The target, a SnoaL-like domain-containing protein: MDRKHVEEWLATYERLWRTPGTDALVTLFTEDASYQQGPYWTPVVGLPAIARMWEKQRKGPDEVFQLTTEIVAVEGDTAVSRQEVRYGDPVDQEYRDLWVMRFADDGRCRSFEEWPFWPGQQPADSPDGS

The starting binder, a nanobody (VHH): QVQLVESGGGLVQPGGSLRLSCAASGFDSSSYRMNWVRQPPGKGLEWVSDIDSKDGKATYVDSVEGRFTIIRDNDKKMVYLQMTSLKTEDTAVYYCAKDGHRHWLGALIHEGQGTQVTVSS

Predicted starting complex, target first:
Amino acid sequence: MDRKHVEEWLATYERLWRTPGTDALVTLFTEDASYQQGPYWTPVVGLPAIARMWEKQRKGPDEVFQLTTEIVAVEGDTAVSRQEVRYGDPVDQEYRDLWVMRFADDGRCRSFEEWPFWPGQQPADSPDGS
Amino acid sequence: QVQLVESGGGLVQPGGSLRLSCAASGFDSSSYRMNWVRQPPGKGLEWVSDIDSKDGKATYVDSVEGRFTIIRDNDKKMVYLQMTSLKTEDTAVYYCAKDGHRHWLGALIHEGQGTQVTVSS
């Protein structure tokens, strides 16, 4: 995949994120795609399941959020991007995310992994006062 | 401080029923979508069900639809999961989780210890 394709794919992802409905998700994901919502989550597999996940996690077209996206790397069929997401006006929730995307030959994503982080997240093995 | 305390798990035979409870404190639980999430033995977390804060609409993962019912009682600050027709694949630790904004994994937080459900012959 080249960087231009990844840019167009990410622009489409944001447009569909802001648009109600799921019919257009077929332009982003292969029929058998895997969508992992974090490193400790079981992936959601298959476009019908991804569509259900996508739509029920939407609060509606009036949901206000700001998105900043940076492509970190593109190599072979793999791309990595960094996102900052800020919800609300005034902002009441934010997180940063790394997306690891693997593309099929037709340019659709076959594997999508999120690695999200949010403010105040504690390191592993945080002592409870010990 | 957000606290979510799950209870009501146990050992049941296939076809049995259980009702899980989630007691919420430290936040206005009536203002948030509330979720059930489960972790089968040796596997990752999977979302099970949610119930919306505004209209009370419930949604379910396909494998439990028609068998599980999520119920919200805002006066008692409780969320329940009524489970019927239980199958061995429903065996898991079940967690209650408060939701934030959409793109749910980045906003979905569980704070409890979970409650064990074991379905075996």
């Amino acid at each position: 995949m080249d960087r231009k394709h990844v840019e167009e794919w990410l622009a489409t992802y944001e447009r569909l994120w802001r648009t109600p409905g799921t019919d257009a998700l077929v332009t982003l994901f292969t029929e058998d795609a895997s969508y992992q919502q974090g490193p400790y989550w079981t992936p959601v597999v298959g476009l019908p399941a991804i569509a259900r996940m996508w739509e029920k996690q939407r609060k509606g077209p009036d949901e206000v959020f700001q998105l900043t996206t940076e492509i970190v790397a593109v190599e072979g069929d793999t791309a990595v991007s960094r996102q900052e997401v800020r919800y609300g006006d005034p902002v009441d929730q934010e997180y940063r995310d790394l997306w690891v995307m693997r593309f099929a030959d037709d340019g659709r994503c076959r594997s999508f992994e999120e690695w999200p982080f949010w403010p105040g997240q504690q390191p592993a093995d945080s002592p409870d006062g010990s | 401080q957000v606290q979510l305390v799950e209870s009501g798990g146990g050992l049941v035979q296939p076809g049995g029923s259980l009702r899980l409870s989630c007691a919420a404190s430290g936040f206005d639980s009536s203002s948030y979508r509330m979720n059930w999430v489960r972790q089968p033995p040796g596997k990752g977390l999977e979302w099970v069900s949610d119930i919306d804060s505004k209209d009370g609409k419930a949604t379910y993962v396909d494998s439990v639809e028609g068998r599980f019912t999520i119920i919200r009682d805002n006066d008692k600050k409780m969320v329940y999961l009524q489970m019927t027709s239980l199958k061995t694949e429903d065996t898991a630790v079940y967690y209650c989780a408060k939701d934030g904004h959409r793109h749910w994994l980045g906003a979905l937080i569980h704070e409890g210890q979970g409650t064990q459900v074991t379905v075996s012959s």

Numbering runs sequentially along each chain, with no antibody scheme. All structures and binding effects here were predicted by a model, and none was measured in a laboratory.

The site had two parts. The binder's framework lay along a target loop, with G44 and L45 hydrogen-bonding through their backbones and V37 and L45 resting on target W41. Binder W47 and D62 met target helix residues K56 and R52, respectively. The binder's long CDR3 loop, through residues 101 to 105, reached an aromatic-rich region around target Y13, W17, Y35 and Y87, bordered by the charged R58 and E63.

## Trial 1

With the CDR3 mutations R102K, L105F and L108I, the model found binding about as likely as at the start. K102 kept contact with target W17 but lost arginine's salt bridge to E63, while F105 reached beyond target W41 to Q37 and Q57. Gain and loss may have cancelled, and the starting design remained the running best.

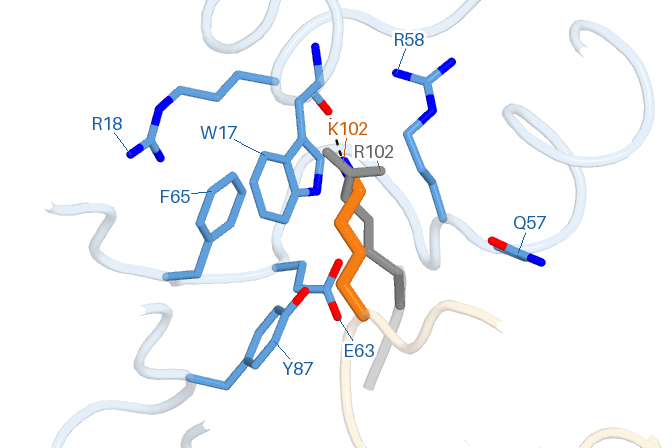
R102K beside target W17, R58 and E63, with the old side chain gray, the new one orange and target residues blue. Throughout, dashed lines are the polar contacts of just the one model drawn; the text goes by what most predictions agree on, which may be fewer bonds.

## Trial 2

G100L, W104P and G106A left the modelled chance of binding about the same and were not kept. Position 104 traded target Q37 for W17, while binder R102 left W17 and gained a salt bridge to target D92. L100 and A106 only grazed the target, so contacts seemed mostly redistributed.

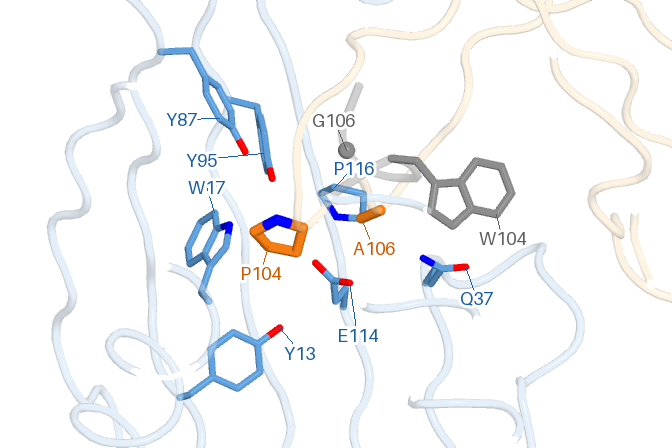
W104P and G106A near target W17, Q37 and P116, with the old binder superposed on the new pose.

## Trial 3

D50Y, G100R and L105F made the nanobody more likely to bind, by the model. At the start of CDR2, Y50 hydrogen-bonded to the backbone of target K56, which the shorter aspartate had hardly reached. R100 formed a salt bridge with target D92, where glycine had offered no side chain. F105 made no consistent contact, which points to the other two mutations, though none was tested alone. This became the running best.

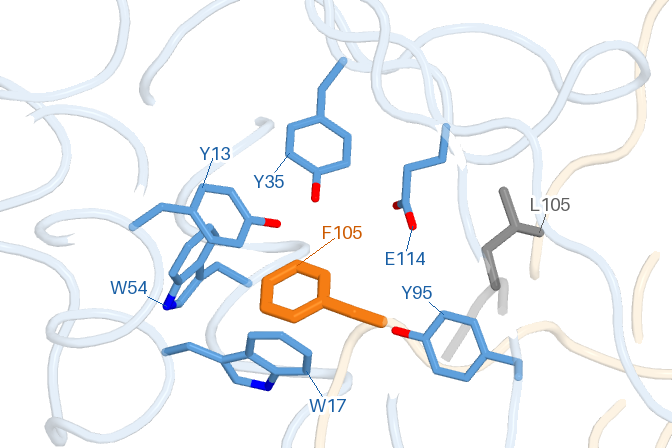
L105F with target W17, Y35 and W54, the old binder overlaid on the new pose.

## Trial 4

The model judged the combination of R102G, H103W, W104P and G106A more likely to bind. W103 kept histidine's contact with target W17 and backbone bond to Y87, and its larger ring took over target W54 and R58 from the former W104. P104 settled against target Y95 and P116, and A106 against P116. G102 gave up target E63, but a flexible glycine and a rigid proline may have helped seat the tryptophan between them. All four were carried forward.

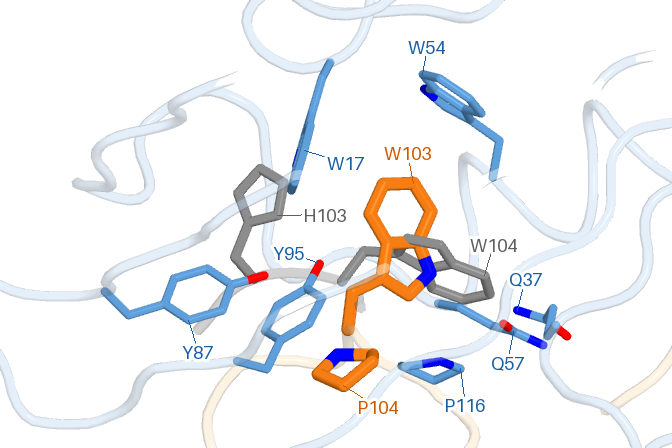
H103W and W104P among target W17, W54 and Y95, with the old binder superposed.

## Trial 5

H101K, G102H, W103K and A106M gave a design far less likely to bind, by the model, and were dropped. K103 exchanged tryptophan's contacts with target W17, W54 and R58 for salt bridges to D97 and E114, and K101 paired with target D92. The binder moved, and its P104 left target Y95 and P116. The new ion pairs probably did not repay the lost packing and the cost of stripping water from lysine.

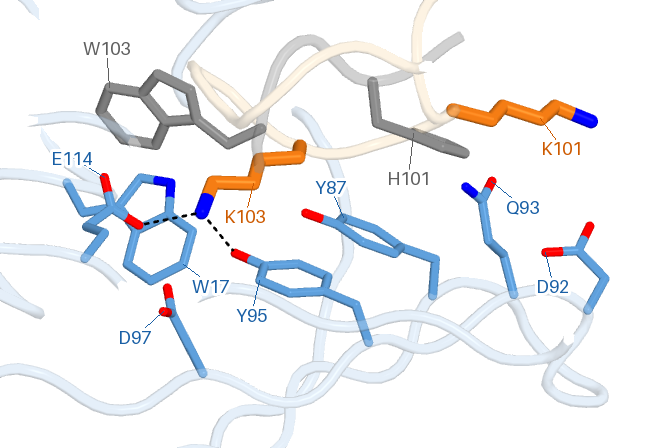
W103K and H101K with target D92, D97 and E114.

## Trial 6

After H101K, W103N and L108M, predicted binding was less likely, so the running best stood. K101 lost histidine's hydrogen bonds to target E63 and D92. The small, polar N103 bonded to target Y95 but no longer reached W54 or R58. The binder again changed position and its P104 lost contact with target Y95 and P116, suggesting that these mutations unsettled the wider loop.

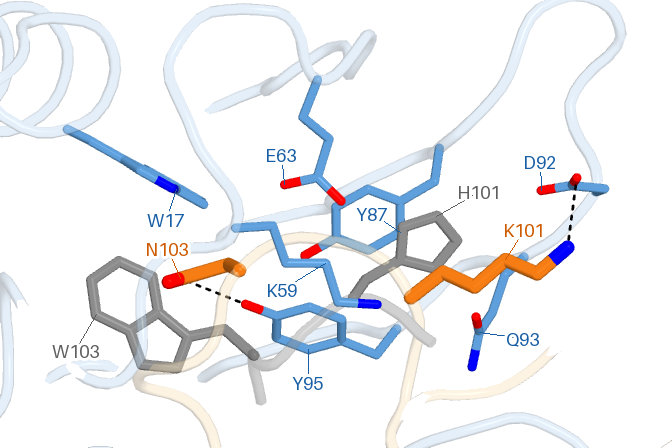
W103N and H101K near target W17, Y87 and Y95.

## Trial 7

R33T, T59D, R100W and F105Y lowered the modelled likelihood of binding and were discarded. The charges looked favorable: T33, in CDR1, replaced a positive charge near target K59 with a hydrogen bond, and binder D59 paired with target K56. However, Y105 lost target W41, and W100 put a bulky, uncharged ring against target D92. Either could have outweighed the gains.

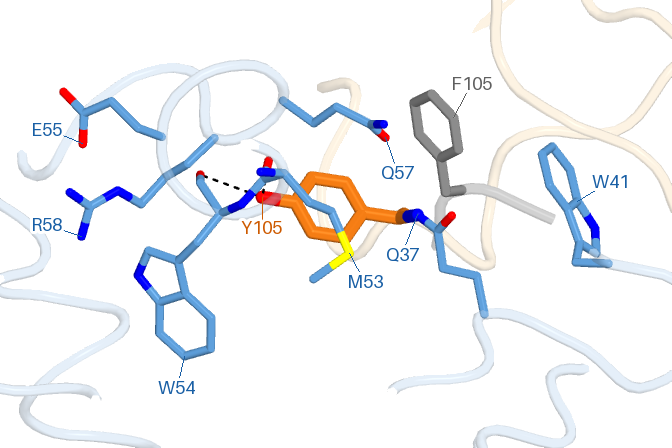
F105Y beside target Q37, W41 and Q57.

## Trial 8

With S31K, S53D, H101G and A107I, the design was more likely to bind, by the model, and became the running best. In CDR2, D53 gained a salt bridge to target K59, where serine had no lasting contact. G101 shed histidine's side-chain bonds for a backbone bond to target Y87, and position 107 moved from target W118 to W41. K31 stayed off the interface. The binder settled into a new pose, with its W47 and Y50 against target Q57. Charge pairing and a freer loop may both have contributed.

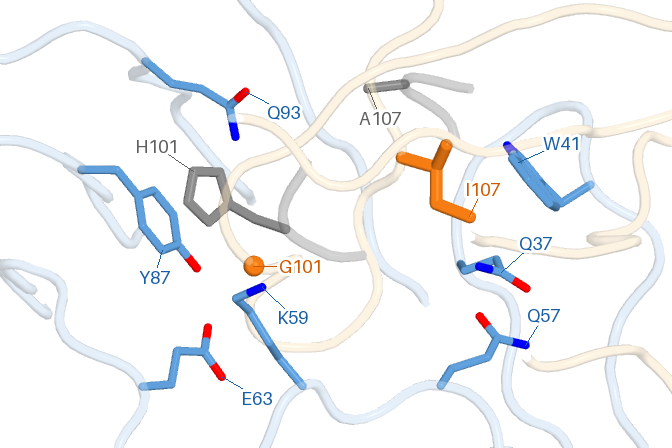
H101G and A107I with target W41, E63 and Y87.

## Trial 9

By the model, Y50H, D53I and I107P made binding less likely, and none was retained. H50 lacked tyrosine's hydrogen bonds to the backbone of target K56 and R58. Target K59 lost its salt bridges to both binder D52 and D53. P107 left target W41 for Y95, P116 and W118, apparently too little to replace those polar anchors.

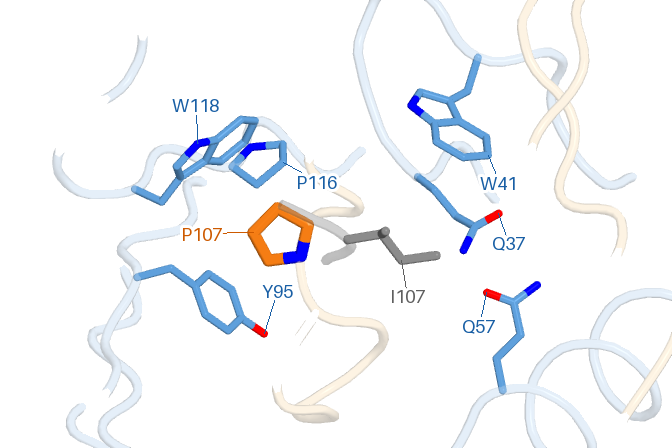
I107P among target W41, Y95, P116 and W118.

## Trial 10

Y50D, R100P, W103H and I109E sharply reduced the predicted chance of binding and were rejected. In the running best, W103 filled a pocket lined by target Y13, E14, W17, F65, L67, V85 and W99, of which H103 met only W17. P100 lost the salt bridge to target D92, D50 lost tyrosine's bonds to the target backbone, and the binder was displaced. With several anchors gone together, no single loss could be blamed.

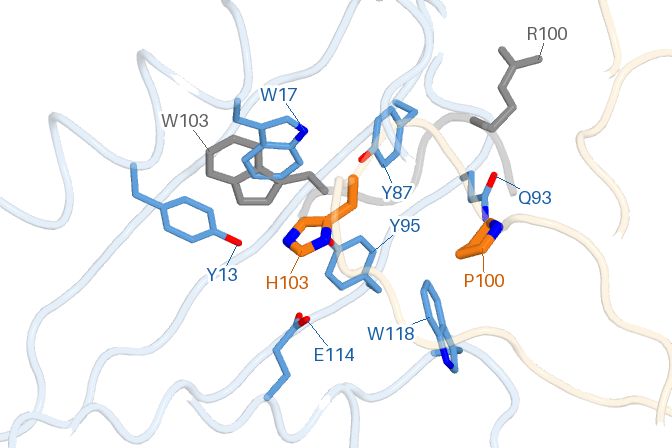
W103H and R100P near target W17, Y87 and Q93.

## Trial 11

A variant with R100L, W103H, L108I and I109Q was about as likely to bind as the running best, by the model, and did not replace it. H103 filled less of the pocket but hydrogen-bonded to target Y95 and E114, perhaps in compensation. L100 kept target Q93 without the D92 salt bridge, while I108 and Q109 lay against target W41 and W118. In this combination, neither W103 nor R100 was indispensable.

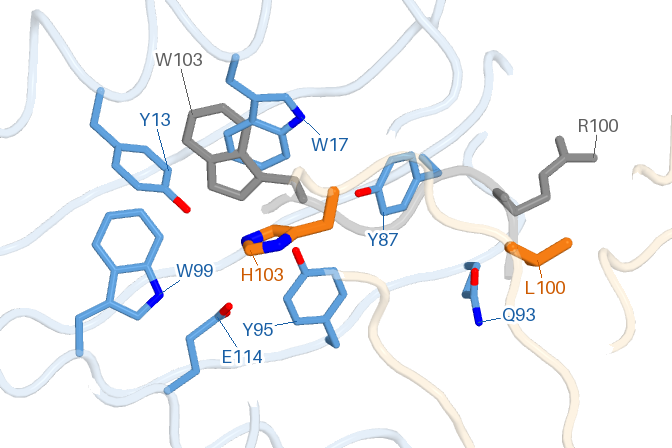
W103H and R100L with target Q93, Y95 and E114.

## Trial 12

The model rated a design with R100P, G102R, W103H and I107V far less likely to bind, and it was set aside. R102 gained salt bridges to target E63 and D92, but H103 lost most of the pocket, P100 only skimmed the surface and V107 left target W41. Since H103 had been tolerated alongside L100, suspicion fell on proline, which restricts the backbone, though it was never tried alone.

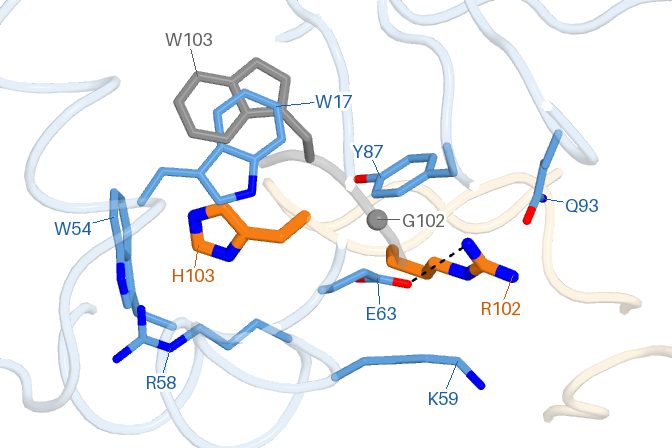
W103H and G102R beside target W17, E63 and Y87.

## Trial 13

Y32R, R33K, Y50I and G101P left the binder less likely to bind in the model, and were not adopted. Each removed hydrogen bonding: Y32 to the backbone of target D92, R33 to that of Q57, Y50 to those of K56 and R58, and G101's own backbone to target Y87. K33 also sat near target K59, where repulsion may have added to the cost.

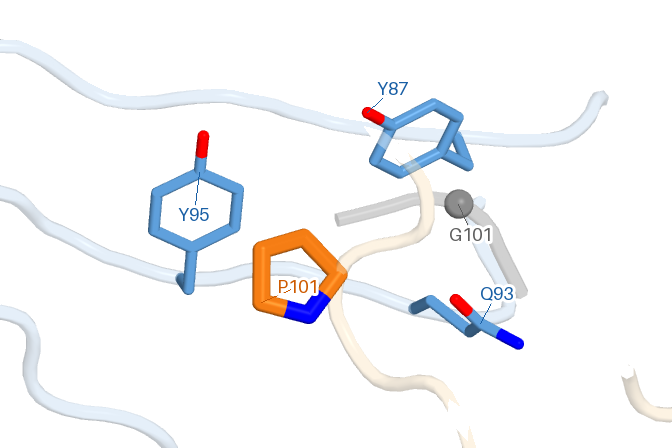
G101P near target Y87, Q93 and Y95, with the old binder overlaid.

## Trial 14

With T59W, W103V and P104V, binding became far less likely, by the model, and the running best held. V103 touched only W17 in the target's pocket, and V104 traded proline's contacts with target Y13, W17, W99 and E114 for Y95. W59 still lay against target K56, so the emptied pocket was the likelier cause.

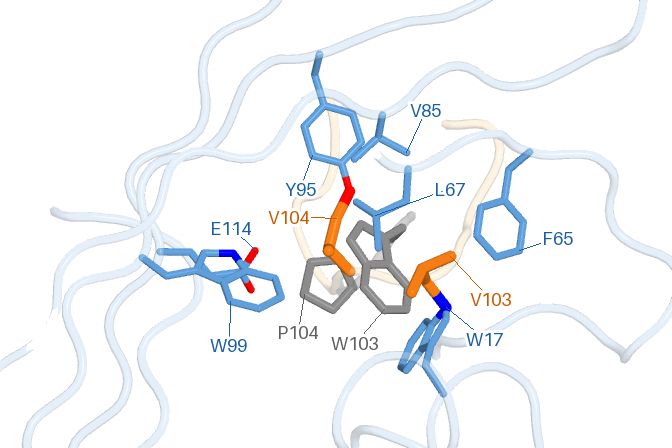
W103V and P104V with target W17, F65, V85 and W99.

## Trial 15

D99R, F105I, L108H and I109T made no clear difference to the predicted likelihood of binding and were not carried forward. I105 kept target Q37 and Q57 but lost phenylalanine's contacts with W17, Y35 and W54, among others. New hydrogen bonds from R99 to target Q57 and from H108 to target W118, plus T109 against target W41, may have made up the difference.

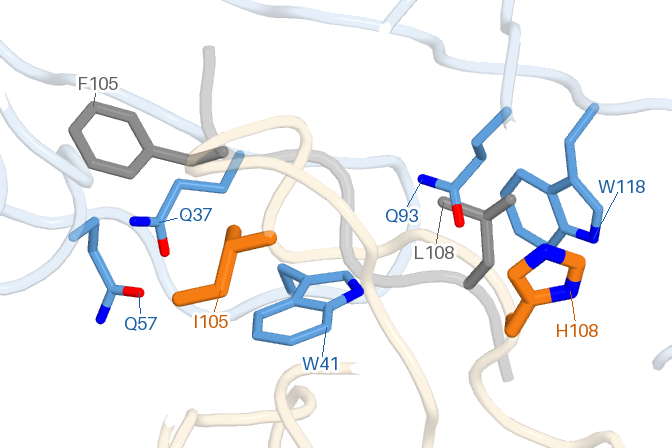
F105I and L108H near target Q37, Q57 and W118, with the old binder superposed.

## Trial 16

T59A, R100Y and I109V produced a design that the model found less likely to bind, leaving the running best in place. A59 scarcely reached target K56, and V109 lost the backbone bond to target W118. Y100 gave up target D92 and lay on Q93 and Y95, which binder L108 no longer touched, as if the ring had crowded it out.

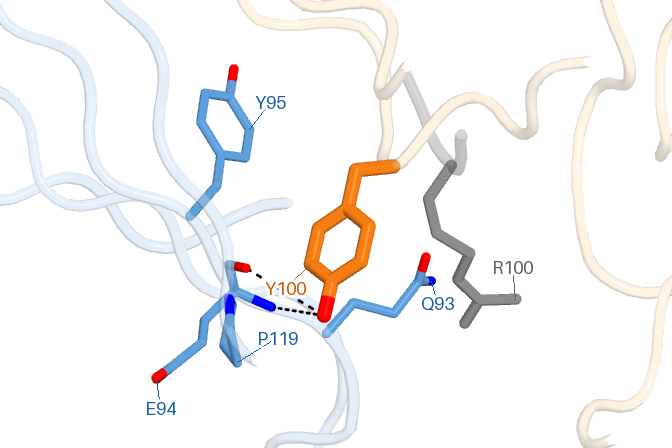
R100Y beside target Q93 and Y95, with the old binder overlaid.

## Trial 17

R33Y, W103R and F105L made modelled binding less likely and were not kept. R103 lay against target Q57 and R58 instead of filling the largely nonpolar pocket, a plausible response to its charge. L105 retained only target Y35 from phenylalanine's broad packing. The binder shifted, and target K59 lost binder D52 and D53 as partners while gaining D99.

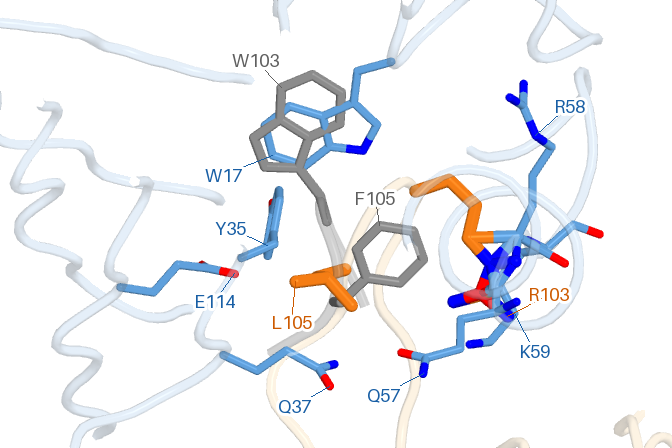
W103R and F105L among target W17, Y35, Q57 and R58.

## The overall best

The design from trial 8 was the overall best and, by the model, far more likely to bind than the start, with a confidently predicted interface. It carried S31K, D50Y, S53D, G100R, H101G, R102G, H103W, W104P, L105F, G106A and A107I.

Its sequence: QVQLVESGGGLVQPGGSLRLSCAASGFDSSKYRMNWVRQPPGKGLEWVSYIDDKDGKATYVDSVEGRFTIIRDNDKKMVYLQMTSLKTEDTAVYYCAKDRGGWPFAILIHEGQGTQVTVSS

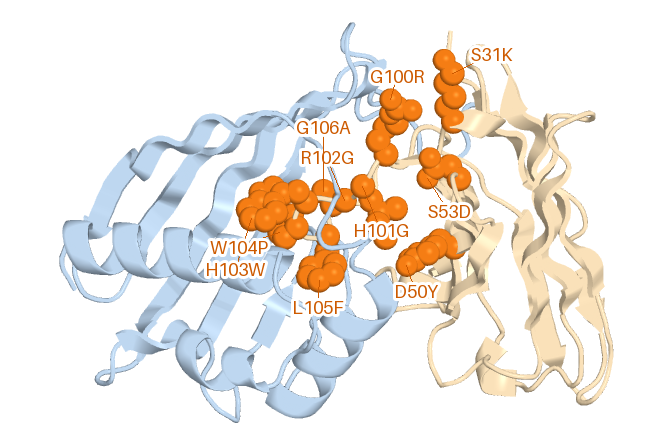
The final complex, with the target pale blue, the binder pale orange and side chains that differ from the start as orange spheres.

## What this target wants

The predictions favored a largely nonpolar CDR3 tip: W103 in the pocket around target W17, F65, V85 and W99, P104 beside it, and F105 spread across target Y35, Q37 and W54. Glycines at 101 and 102 preceded the tip, and A106, I107 and L108 covered target P116, W41 and W118. Histidine at 103 and isoleucine at 105 were each tolerated in one combination that gained hydrogen bonds.

Around that core, the model favored Y50 bonding to the target backbone at K56 and R58, and acidic binder residues 52, 53, 62 and 65 facing target K59, R52 and K56. R100 suited target D92, although leucine was tolerated once. The framework contacts of V37, G44 and L45 with target Y40 to T42 were present in both the starting and final designs, and those positions were never varied.

The predictions argued against lysine, arginine, asparagine or valine at binder position 103, proline at 100 or 101, and replacing Y50. Those mutations always came with others, so their individual costs remain inferences. Extra salt bridges did not rescue designs that gave up packing in the pocket.